The target is an SNF2-related protein from Bacillota.

Target sequence: MGLGKTFVGSEKLWELNTPFNLVICQKSKINDWIDHFNEYYSDDYQVIRYSKQPISTIPTDSILVVNYETAWRRPELLKLRNFTLMLDESSKIKNERSNQSKFILKLKPENVILLSGTPTGGKYEELWSNFICWDGISRRKYF

Starting binder sequence: DRELIFIMRRDEEAISFTIRLGGFFGVSPSELAERLRHRDDRASFEEDGDDLVIRAPRDPEISRRFAEAFRALLAELERER

A model of the two together, with the target as the first chain:
Amino acid sequence: MGLGKTFVGSEKLWELNTPFNLVICQKSKINDWIDHFNEYYSDDYQVIRYSKQPISTIPTDSILVVNYETAWRRPELLKLRNFTLMLDESSKIKNERSNQSKFILKLKPENVILLSGTPTGGKYEELWSNFICWDGISRRKYF
Amino acid sequence: DRELIFIMRRDEEAISFTIRLGGFFGVSPSELAERLRHRDDRASFEEDGDDLVIRAPRDPEISRRFAEAFRALLAELERER
């Protein structure tokens, strides 16, 4: 039983079982996610702190961990396919016109996991932006 | 720690949404189902512990209706807090 957001998120990611996985979080949480996956899922995944690695060099059964500010400056991530996207503390994509929101909407995941310790951050647009990315529905359908 | 989780899965034939909101809004999976219930009888609702799981055929119109319903639900719950 996963009692914390981290455990529930990692269990869902494991159950979805895609060849690749991308976790986007706050910079302060990168090591926490890396340590968590290494401690509880070391037999299942290779955990990689993503910086500039070509996607072609990423092995199957990997979890890439990156922070929101770095991710949108790494267009190489847009080449990633067959992956589960997990957005931790998605408050960083509150505005659909931000560079972070635009980048997230260009990703093509098979599955999306949204984790929040605060519902929507109190912002309707934040959840809508995440939901559009998750469902693959164009932003224009909601405006 | 409370958690709020939204998951979307897509296959070639089906789409599913898994939703957990209870700790933040005081809403059970059955209450979520009631608020999200849709007359399209191709959608099914299943409770899995604290999660509501909605399954439907992969149809863009079904996905759009649930996206709109879910967005409206969250706005309503946020106002009620």
């Amino acid at each position: 039983m996963g009692l914390g957001k981290t455990f529930v998120g990692s269990e869902k990611l494991w159950e979805l079982n895609t060849p690749f996985n991308l976790v986007i979080c706050q910079k302060s949480k990168i090591n926490d996610w890396i340590d968590h996956f290494n401690e509880y899922y070391s037999d299942d995944y290779q955990v990689i702190r993503y910086s500039k690695q070509p996607i072609s060099t990423i092995p199957t059964d990997s979890i890439l961990v990156v922070n929101y500010e770095t991710a949108w400056r790494r267009p190489e991530l847009l080449k990633l396919r067959n992956f589960t996207l997990m957005l931790d503390e998605s408050s960083k994509i509150k505005n659909e016109r931000s560079n972070q929101s635009k980048f997230i909407l260009k990703l093509k995941p098979e599955n999306v996991i949204l984790l929040s310790g605060t519902p929507t951050g109190g912002k309707y647009e934040e959840l809508w932006s995440n939901f559009i990315c998750w469902d693959g529905i164009s932003r224009r359908k909601y405006f | 720690d409370r958690e709020l989780i939204f998951i979307m899965r897509r296959d070639e034939e089906a789409i599913s949404f898994t939703i957990r909101l209870g700790g933040f809004f005081g809403v059970s999976p059955s209450e979520l189902a009631e608020r999200l219930r849709h007359r399209d009888d191709r959608a099914s609702f299943e409770e899995d512990g604290d999660d509501l799981v909605i399954r439907a055929p992969r149809d863009p119109e079904i996905s759009r209706r649930f996206a709109e319903a879910f967005r409206a639900l969250l706005a309503e719950l946020e106002r009620e807090r």

Every structure and outcome here comes from a computer prediction, with nothing measured at the bench.

Q: The binder's loop residue F24 rests against target T118 and P119. Is F24M a neutral edit for predicted binding?

A: Yes, neutral, so the starting design remains the baseline for comparison. Methionine keeps only the P119 contact, suggesting that the ring is dispensable.

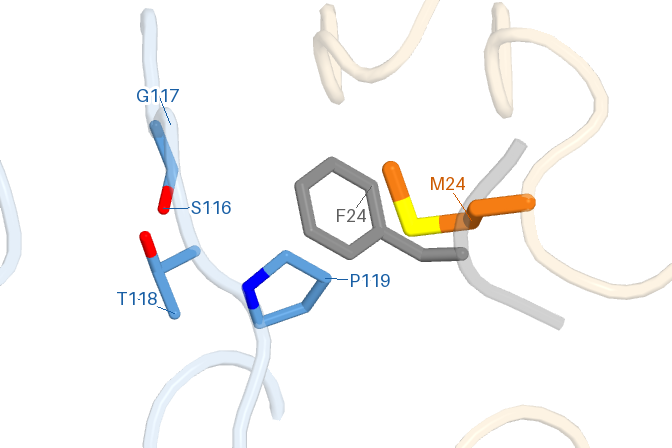
F24M beside target T118 and P119, with the old side chain gray, the new one orange and target residues blue. Dashes in these pictures mark polar contacts in a single prediction; the discussion ignores those that don't recur across predictions.

Q: Binder L4, in the first strand, forms a backbone hydrogen bond with target S116. How does L4V compare with the baseline in predicted affinity?

A: It matches closely and is not kept. Valine touches target P119 and Y124 while retaining the hydrogen bond, which needs no particular side chain.

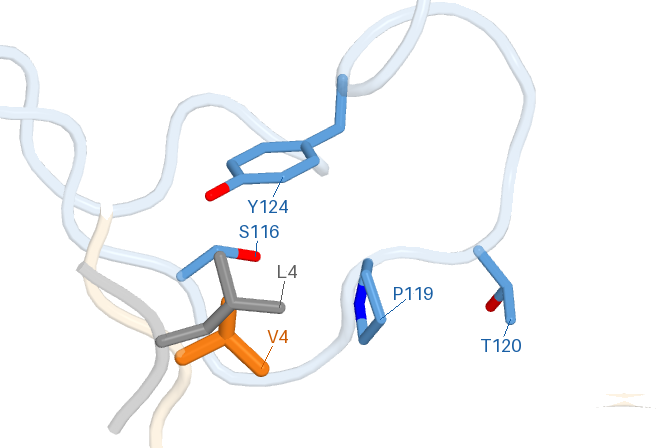
L4V with target S116, P119 and Y124.

Q: On the same binder strand, E3 touches K5 and V8 of a target helix. For modelled binding, is E3Y an upgrade or a downgrade?

A: An upgrade, and it becomes the baseline. Tyrosine lies against target G4 and K5, and binder R20 gains a contact with target V8. Glycine leaves the backbone exposed, which may suit a flat ring better than a charged glutamate.

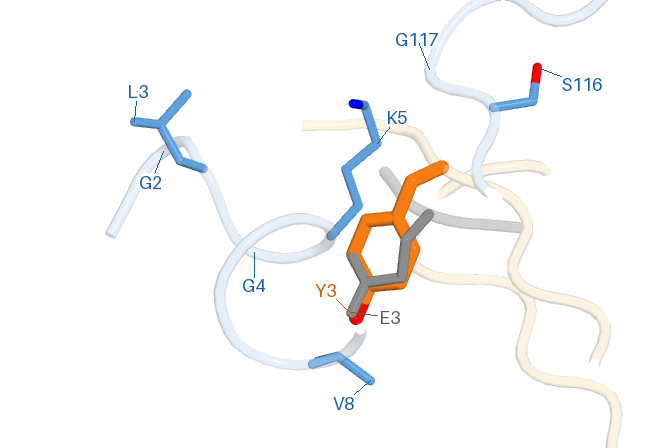
E3Y with target G4, K5 and V8.

Q: Binder L4 bonds to the backbone of target S116, while the terminal R81 has no steady partner. Is L4E with R81K favourable for predicted binding?

A: Neither favourable nor harmful, and the baseline stands. E4 keeps the hydrogen bond and K81 only grazes target P119. In this setting, the strand pairing apparently tolerates a charge at position 4.

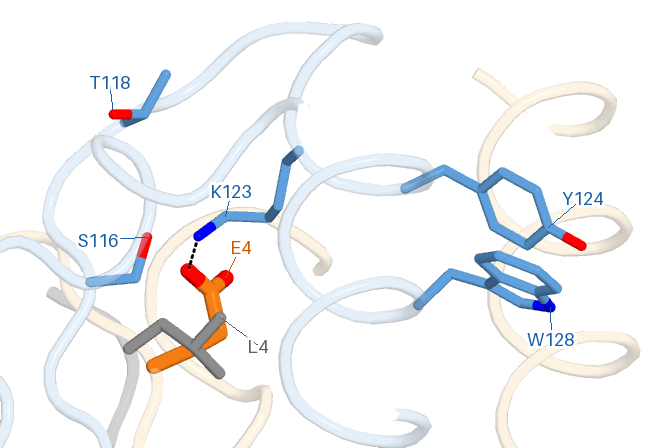
L4E with target S116, Y124 and W128.

Q: In the binder's first strand, I5 contacts target V8 and L115, while F6 bonds to the backbone of target L114 and nestles among L114, W128 and I132. Is the variant with I5D and F6R expected to bind worse?

A: Yes, far worse, and it is dropped. The variant cannot be placed reliably, so its contacts are unknown. Burying charges against nonpolar side chains is the likely cost, though neither edit can be blamed alone.

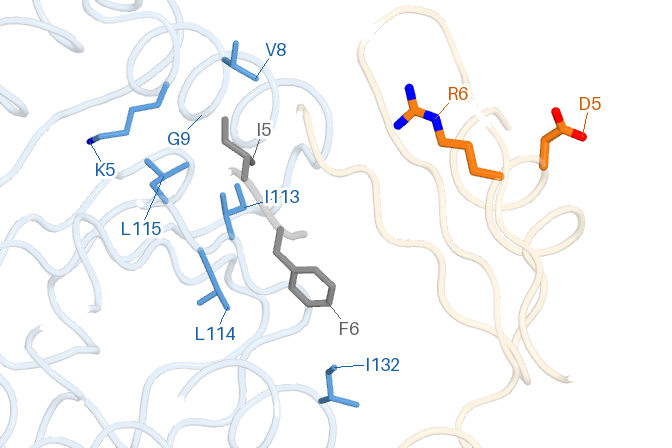
I5D and F6R laid onto the earlier design's pose, with target V8, L114, L115 and I132.

Q: The binder's first-strand R10 touches target W134 and D135, and its second-strand F17 touches target I132. Do R10I and F17W make a better predicted binder?

A: No, it is on par with the baseline, which stays. I10 retains D135 and adds a backbone hydrogen bond to target E110, while W17 still meets I132. The new bond may simply offset the lost W134 contact.

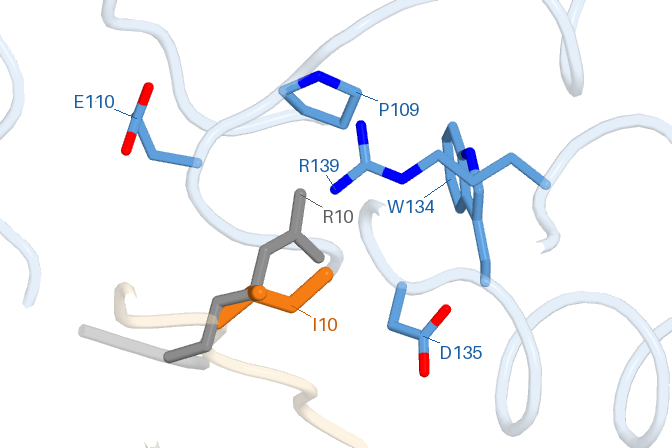
R10I with target E110, W134 and D135.

Q: Binder F6 sits among target L114, W128 and I132, and R9, further along the strand, touches target L16 and N111. Is F6L with R9Q neutral for computed binding?

A: No, it is beneficial, and both edits join the baseline. L6 keeps the backbone bond to L114 and contacts target L114 and F131, while Q9 has the same partners as arginine. Leucine may fit this nonpolar patch more comfortably, or shedding a positive charge may help.

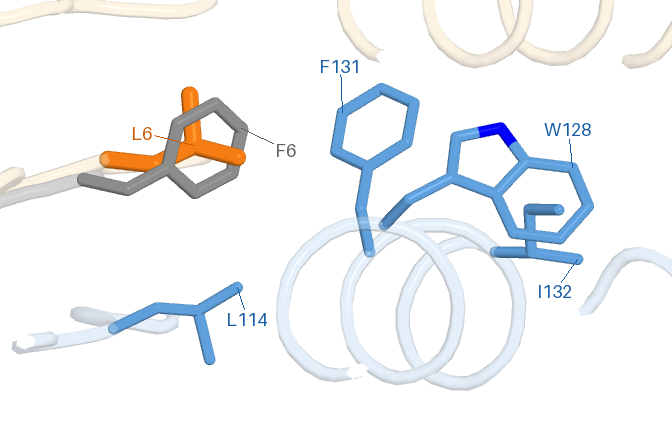
F6L with target L114, W128, F131 and I132.

Q: Binder L4 now touches target L127 as well as bonding to S116, and E61, in the binder's second helix, has no steady contact. How does L4Q with E61Y compare in predicted affinity?

A: It falls far short of the baseline and is discarded. Q4 keeps the bond and meets target T120 and W128, while Y61 finds no lasting partner. The contacts do not explain the drop, and polarity alone is a doubtful reason because the earlier baseline tolerates L4E.

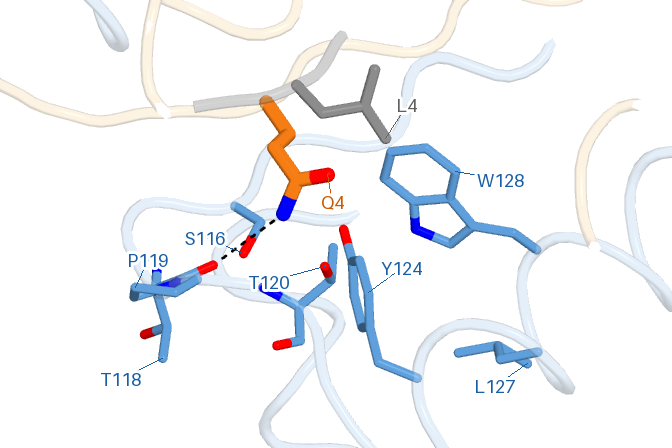
L4Q with target S116, T120, L127 and W128.

Q: Binder Y3 lies against target G4 and K5. For modelled binding, is Y3T an upgrade or a downgrade?

A: A large downgrade, so tyrosine stays. Threonine touches K5 but loses G4, and contacts gained elsewhere do not compensate. Since glutamate also trails tyrosine, a broad aromatic face probably matters here.

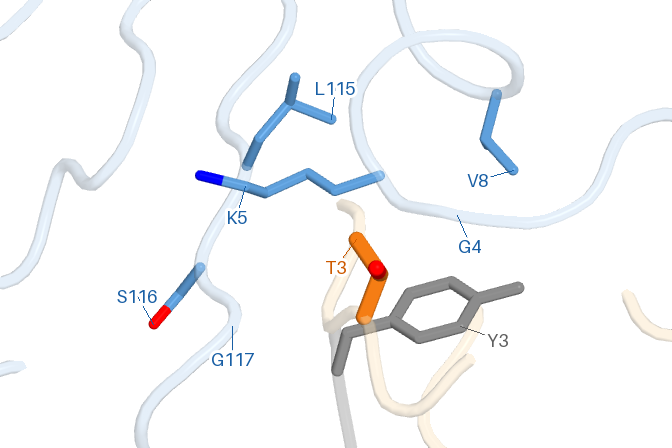
Y3T with target G4, K5 and V8.

Q: Binder Q9 contacts target L16 and N111, and E68, in the second helix, just brushes target W128. Is Q9W with E68W favourable for predicted binding?

A: No, it is strongly unfavourable and is not kept. W9 loses L16, W68 has no steady contact, and binder R10 parts from target W134. A bulky ring may unsettle this end of the strand, although E68W could share the blame.

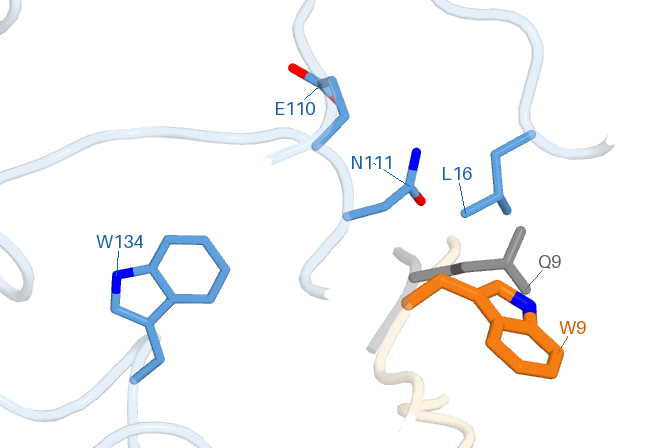
Q9W with target L16, N111 and W134.

Q: P60, early in the binder's second helix, touches target I137. Is the P60F variant expected to bind worse?

A: No, about equally, and the baseline is unchanged. Phenylalanine meets target I132 instead, apparently an even trade of nonpolar contacts.

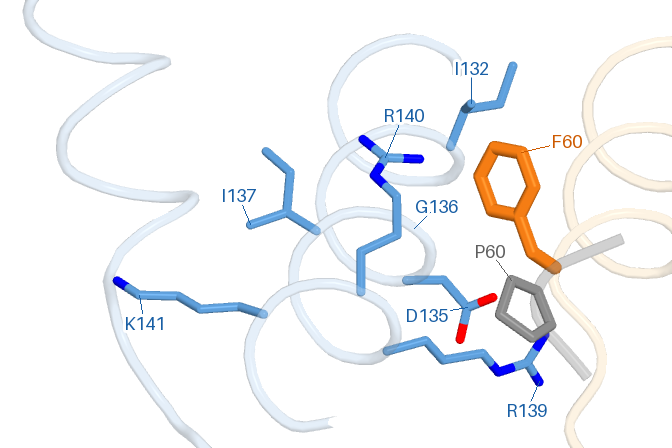
P60F with target I132 and I137.

Q: R71, in the same binder helix, leans on target W128. Is the R71F version a better predicted binder than the baseline?

A: No, they are on par, and arginine stays. The ring contacts target Y124, E125 and W128, but binder L74 loses Y124. Packing seems to be redistributed with little net gain.

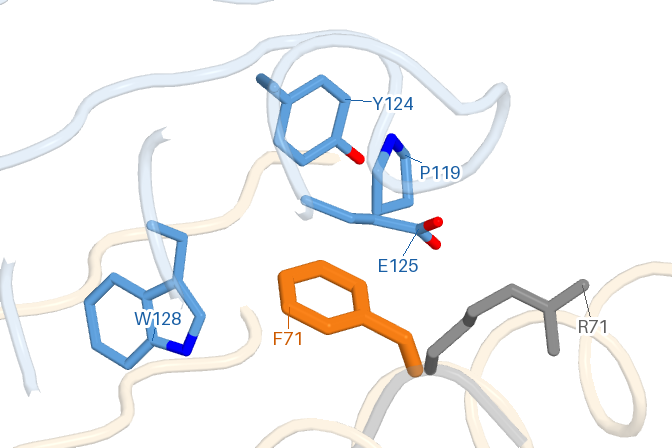
R71F with target Y124, E125 and W128, the old binder laid onto the new pose.

Q: Binder L6 contacts target L114 and F131, and binder P60 touches target I137. Is L6G with P60L neutral for computed binding?

A: No, it is highly detrimental and is dropped. G6 keeps its backbone bond to L114 but loses the side-chain contacts, while L60 meets target Y142. Since position 60 tolerates phenylalanine, the likelier cause is glycine leaving a cavity and loosening the strand.

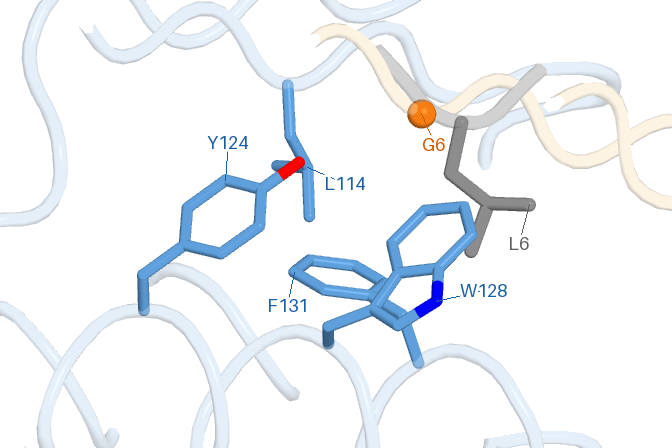
L6G with target L114, W128 and F131.

Q: R20, in the binder's second strand, lies near the similarly charged target K12, and L74, in its second helix, touches target Y124. How does R20I with L74F compare in predicted affinity?

A: It matches the baseline closely, and neither edit is kept. I20 rests against K12, and F74 meets target W128. Any repulsion relieved is presumably small or offset by the other edit.

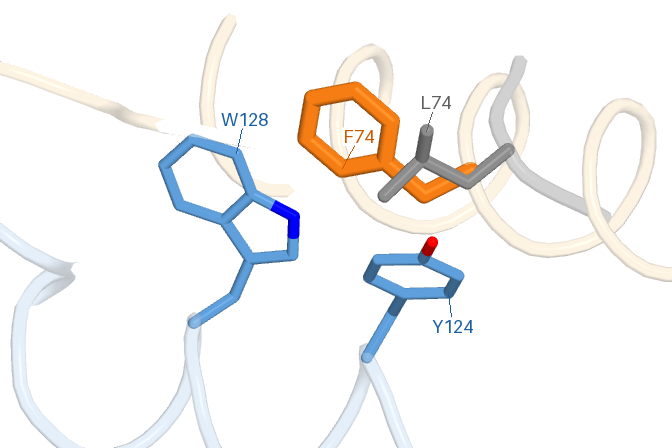
L74F with target Y124 and W128.

Q: In the binder's first strand, I7 contacts target K12 and I113, and R10 touches target W134. For modelled binding, is I7V with R10K an upgrade or a downgrade?

A: Neither; this sideways move leaves the baseline in place. V7 keeps both partners, while K10 only skims target P109, E110 and N111. Valine, branched and nonpolar like isoleucine, probably does the same job.

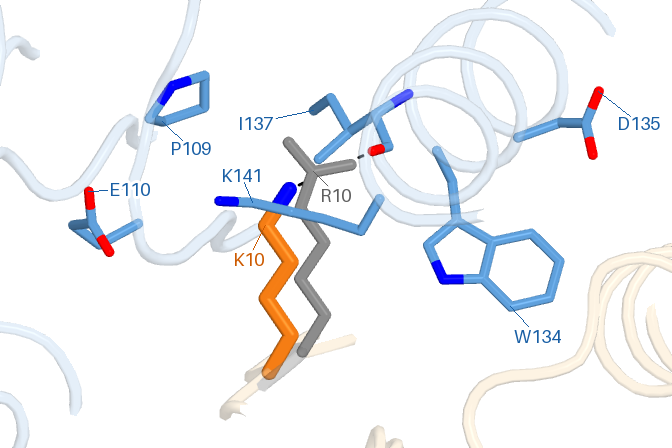
R10K with target P109, E110 and W134.

Q: In the binder's second helix, P60 touches target I137, and A67 touches target W128 and I132. Is P60V with A67M favourable for predicted binding?

A: It is neutral and is not carried forward. V60 meets target C133, and M67 reaches target E125 and W128. Methionine's flexibility may let the interface absorb the extra bulk.

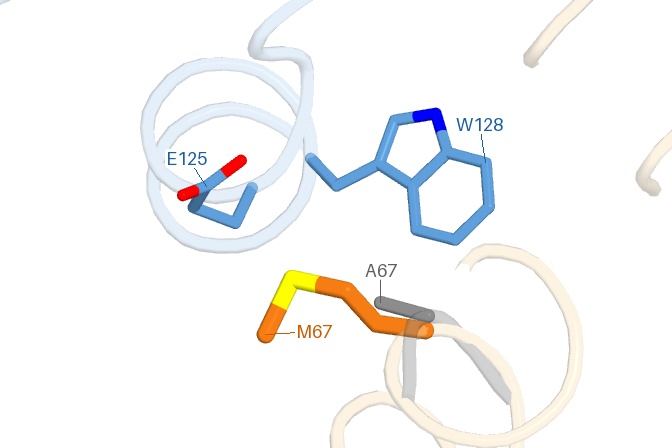
A67M with target E125 and W128, the old binder laid onto the new pose.

Q: Binder L6 sits against target L114 and F131, and binder R10 against target W134. Is the variant with L6K and R10M expected to bind worse?

A: Yes, far worse, and it is discarded. K6 keeps its backbone bond but turns to target Y124 and W128, forming a salt bridge with E125. M10 bonds to the backbone of target E110 and touches D135, as the tolerated I10 does. That points to lysine, whose salt bridge probably cannot repay the loss of leucine's nonpolar packing.

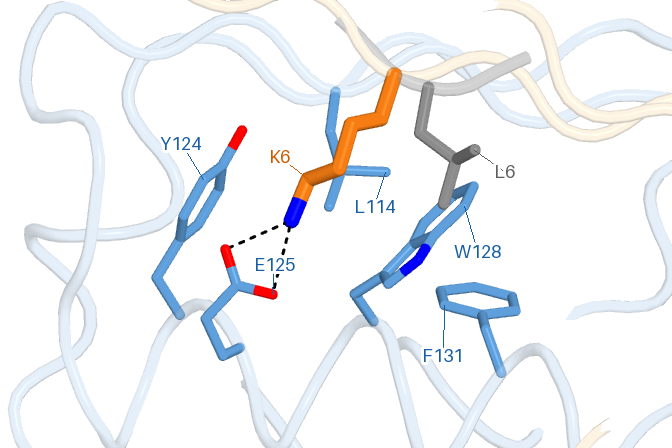
L6K with target L114, Y124, E125, W128 and F131.

Q: Binder L4 touches target L127, and binder M8 touches target V112, F131 and W134, both also pairing with the target's backbone. Do L4M and M8I make a better predicted binder?

A: Yes, and this variant becomes the baseline. The backbone bonds to target S116 and V112 persist, while M4 reaches target P119 and W128, and I8 contacts target F131 and I132. Methionine's reach and isoleucine's preference for strands may both help, but their contributions cannot be separated.

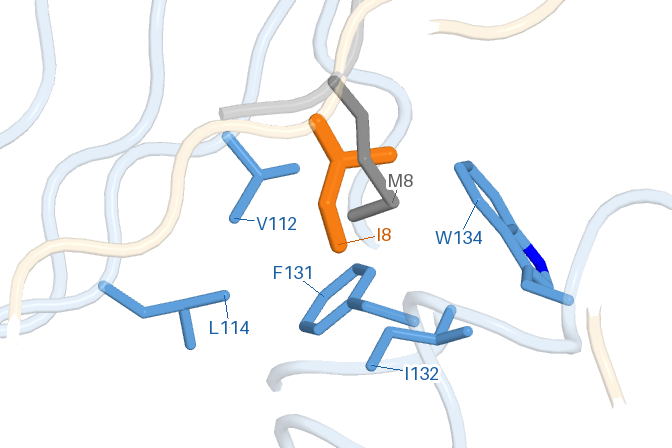
M8I with target V112, F131, I132 and W134.

Q: In the binder's second helix, A67 touches target I132, and L74 now contacts target P119, T120 and W128. Is A67Y with L74Y neutral for computed binding?

A: No, it is detrimental, and the baseline stands. Y67 keeps I132, while Y74 meets target T118 and P119. Binder F66 and F70 lose target I132 and W128 respectively, suggesting that the two tyrosines together push the helix out of place.

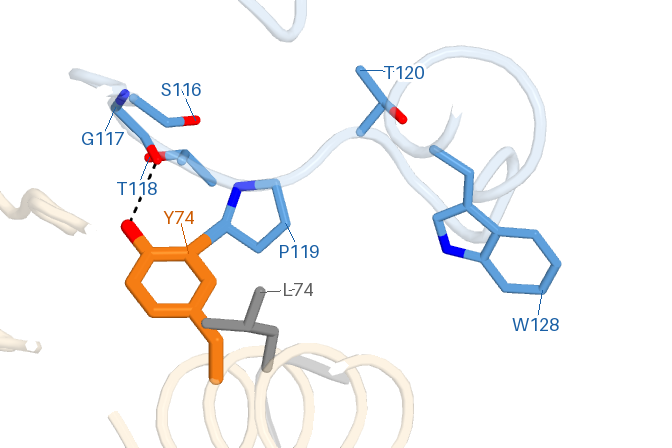
L74Y with target T118, P119, T120 and W128.

The best design overall carries E3Y, L4M, F6L, M8I and R9Q. It is predicted to bind far better than the starting design, and its interface is modelled with confidence.

Final binder sequence: DRYMILIIQRDEEAISFTIRLGGFFGVSPSELAERLRHRDDRASFEEDGDDLVIRAPRDPEISRRFAEAFRALLAELERER

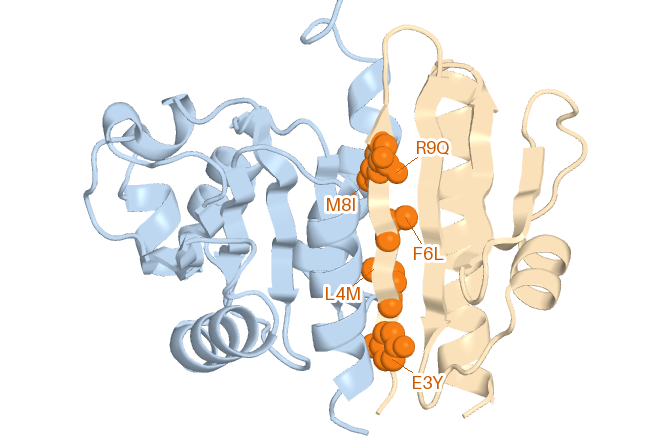
The whole final complex, with the target pale blue, the binder pale orange and side chains that differ from the start as orange spheres.

The predictions favour a binder whose first strand pairs, through the backbone at positions 4, 6 and 8, with target S116, L114 and V112. Along that strand they prefer tyrosine at 3, beside target K5, and nonpolar side chains from 4 to 8. Binder M4, L6 and I8 cover the patch formed by target L114, P119, W128, F131 and I132, while binder I5 and I7 meet target V8, K12, I113 and L115. Glutamine at 9 maintains contact with target L16.

The binder's second helix adds nonpolar packing on target W128 and I132 through F66, A67, F70 and L74. Binder D51, R58 and R71 form modelled salt bridges with target K12, D135 and E125 respectively, though no variant shows these to be essential. Binder positions 10, 20, 24, 60 and 71 accept some substitutions without gain.

The predictions argue against charge or glycine at binder position 6, threonine at 3, and tyrosines at both 67 and 74. Aspartate at 5, glutamine at 4 and tryptophan at 9 are also suspect. Apart from Y3T, each of these warnings rests on paired edits.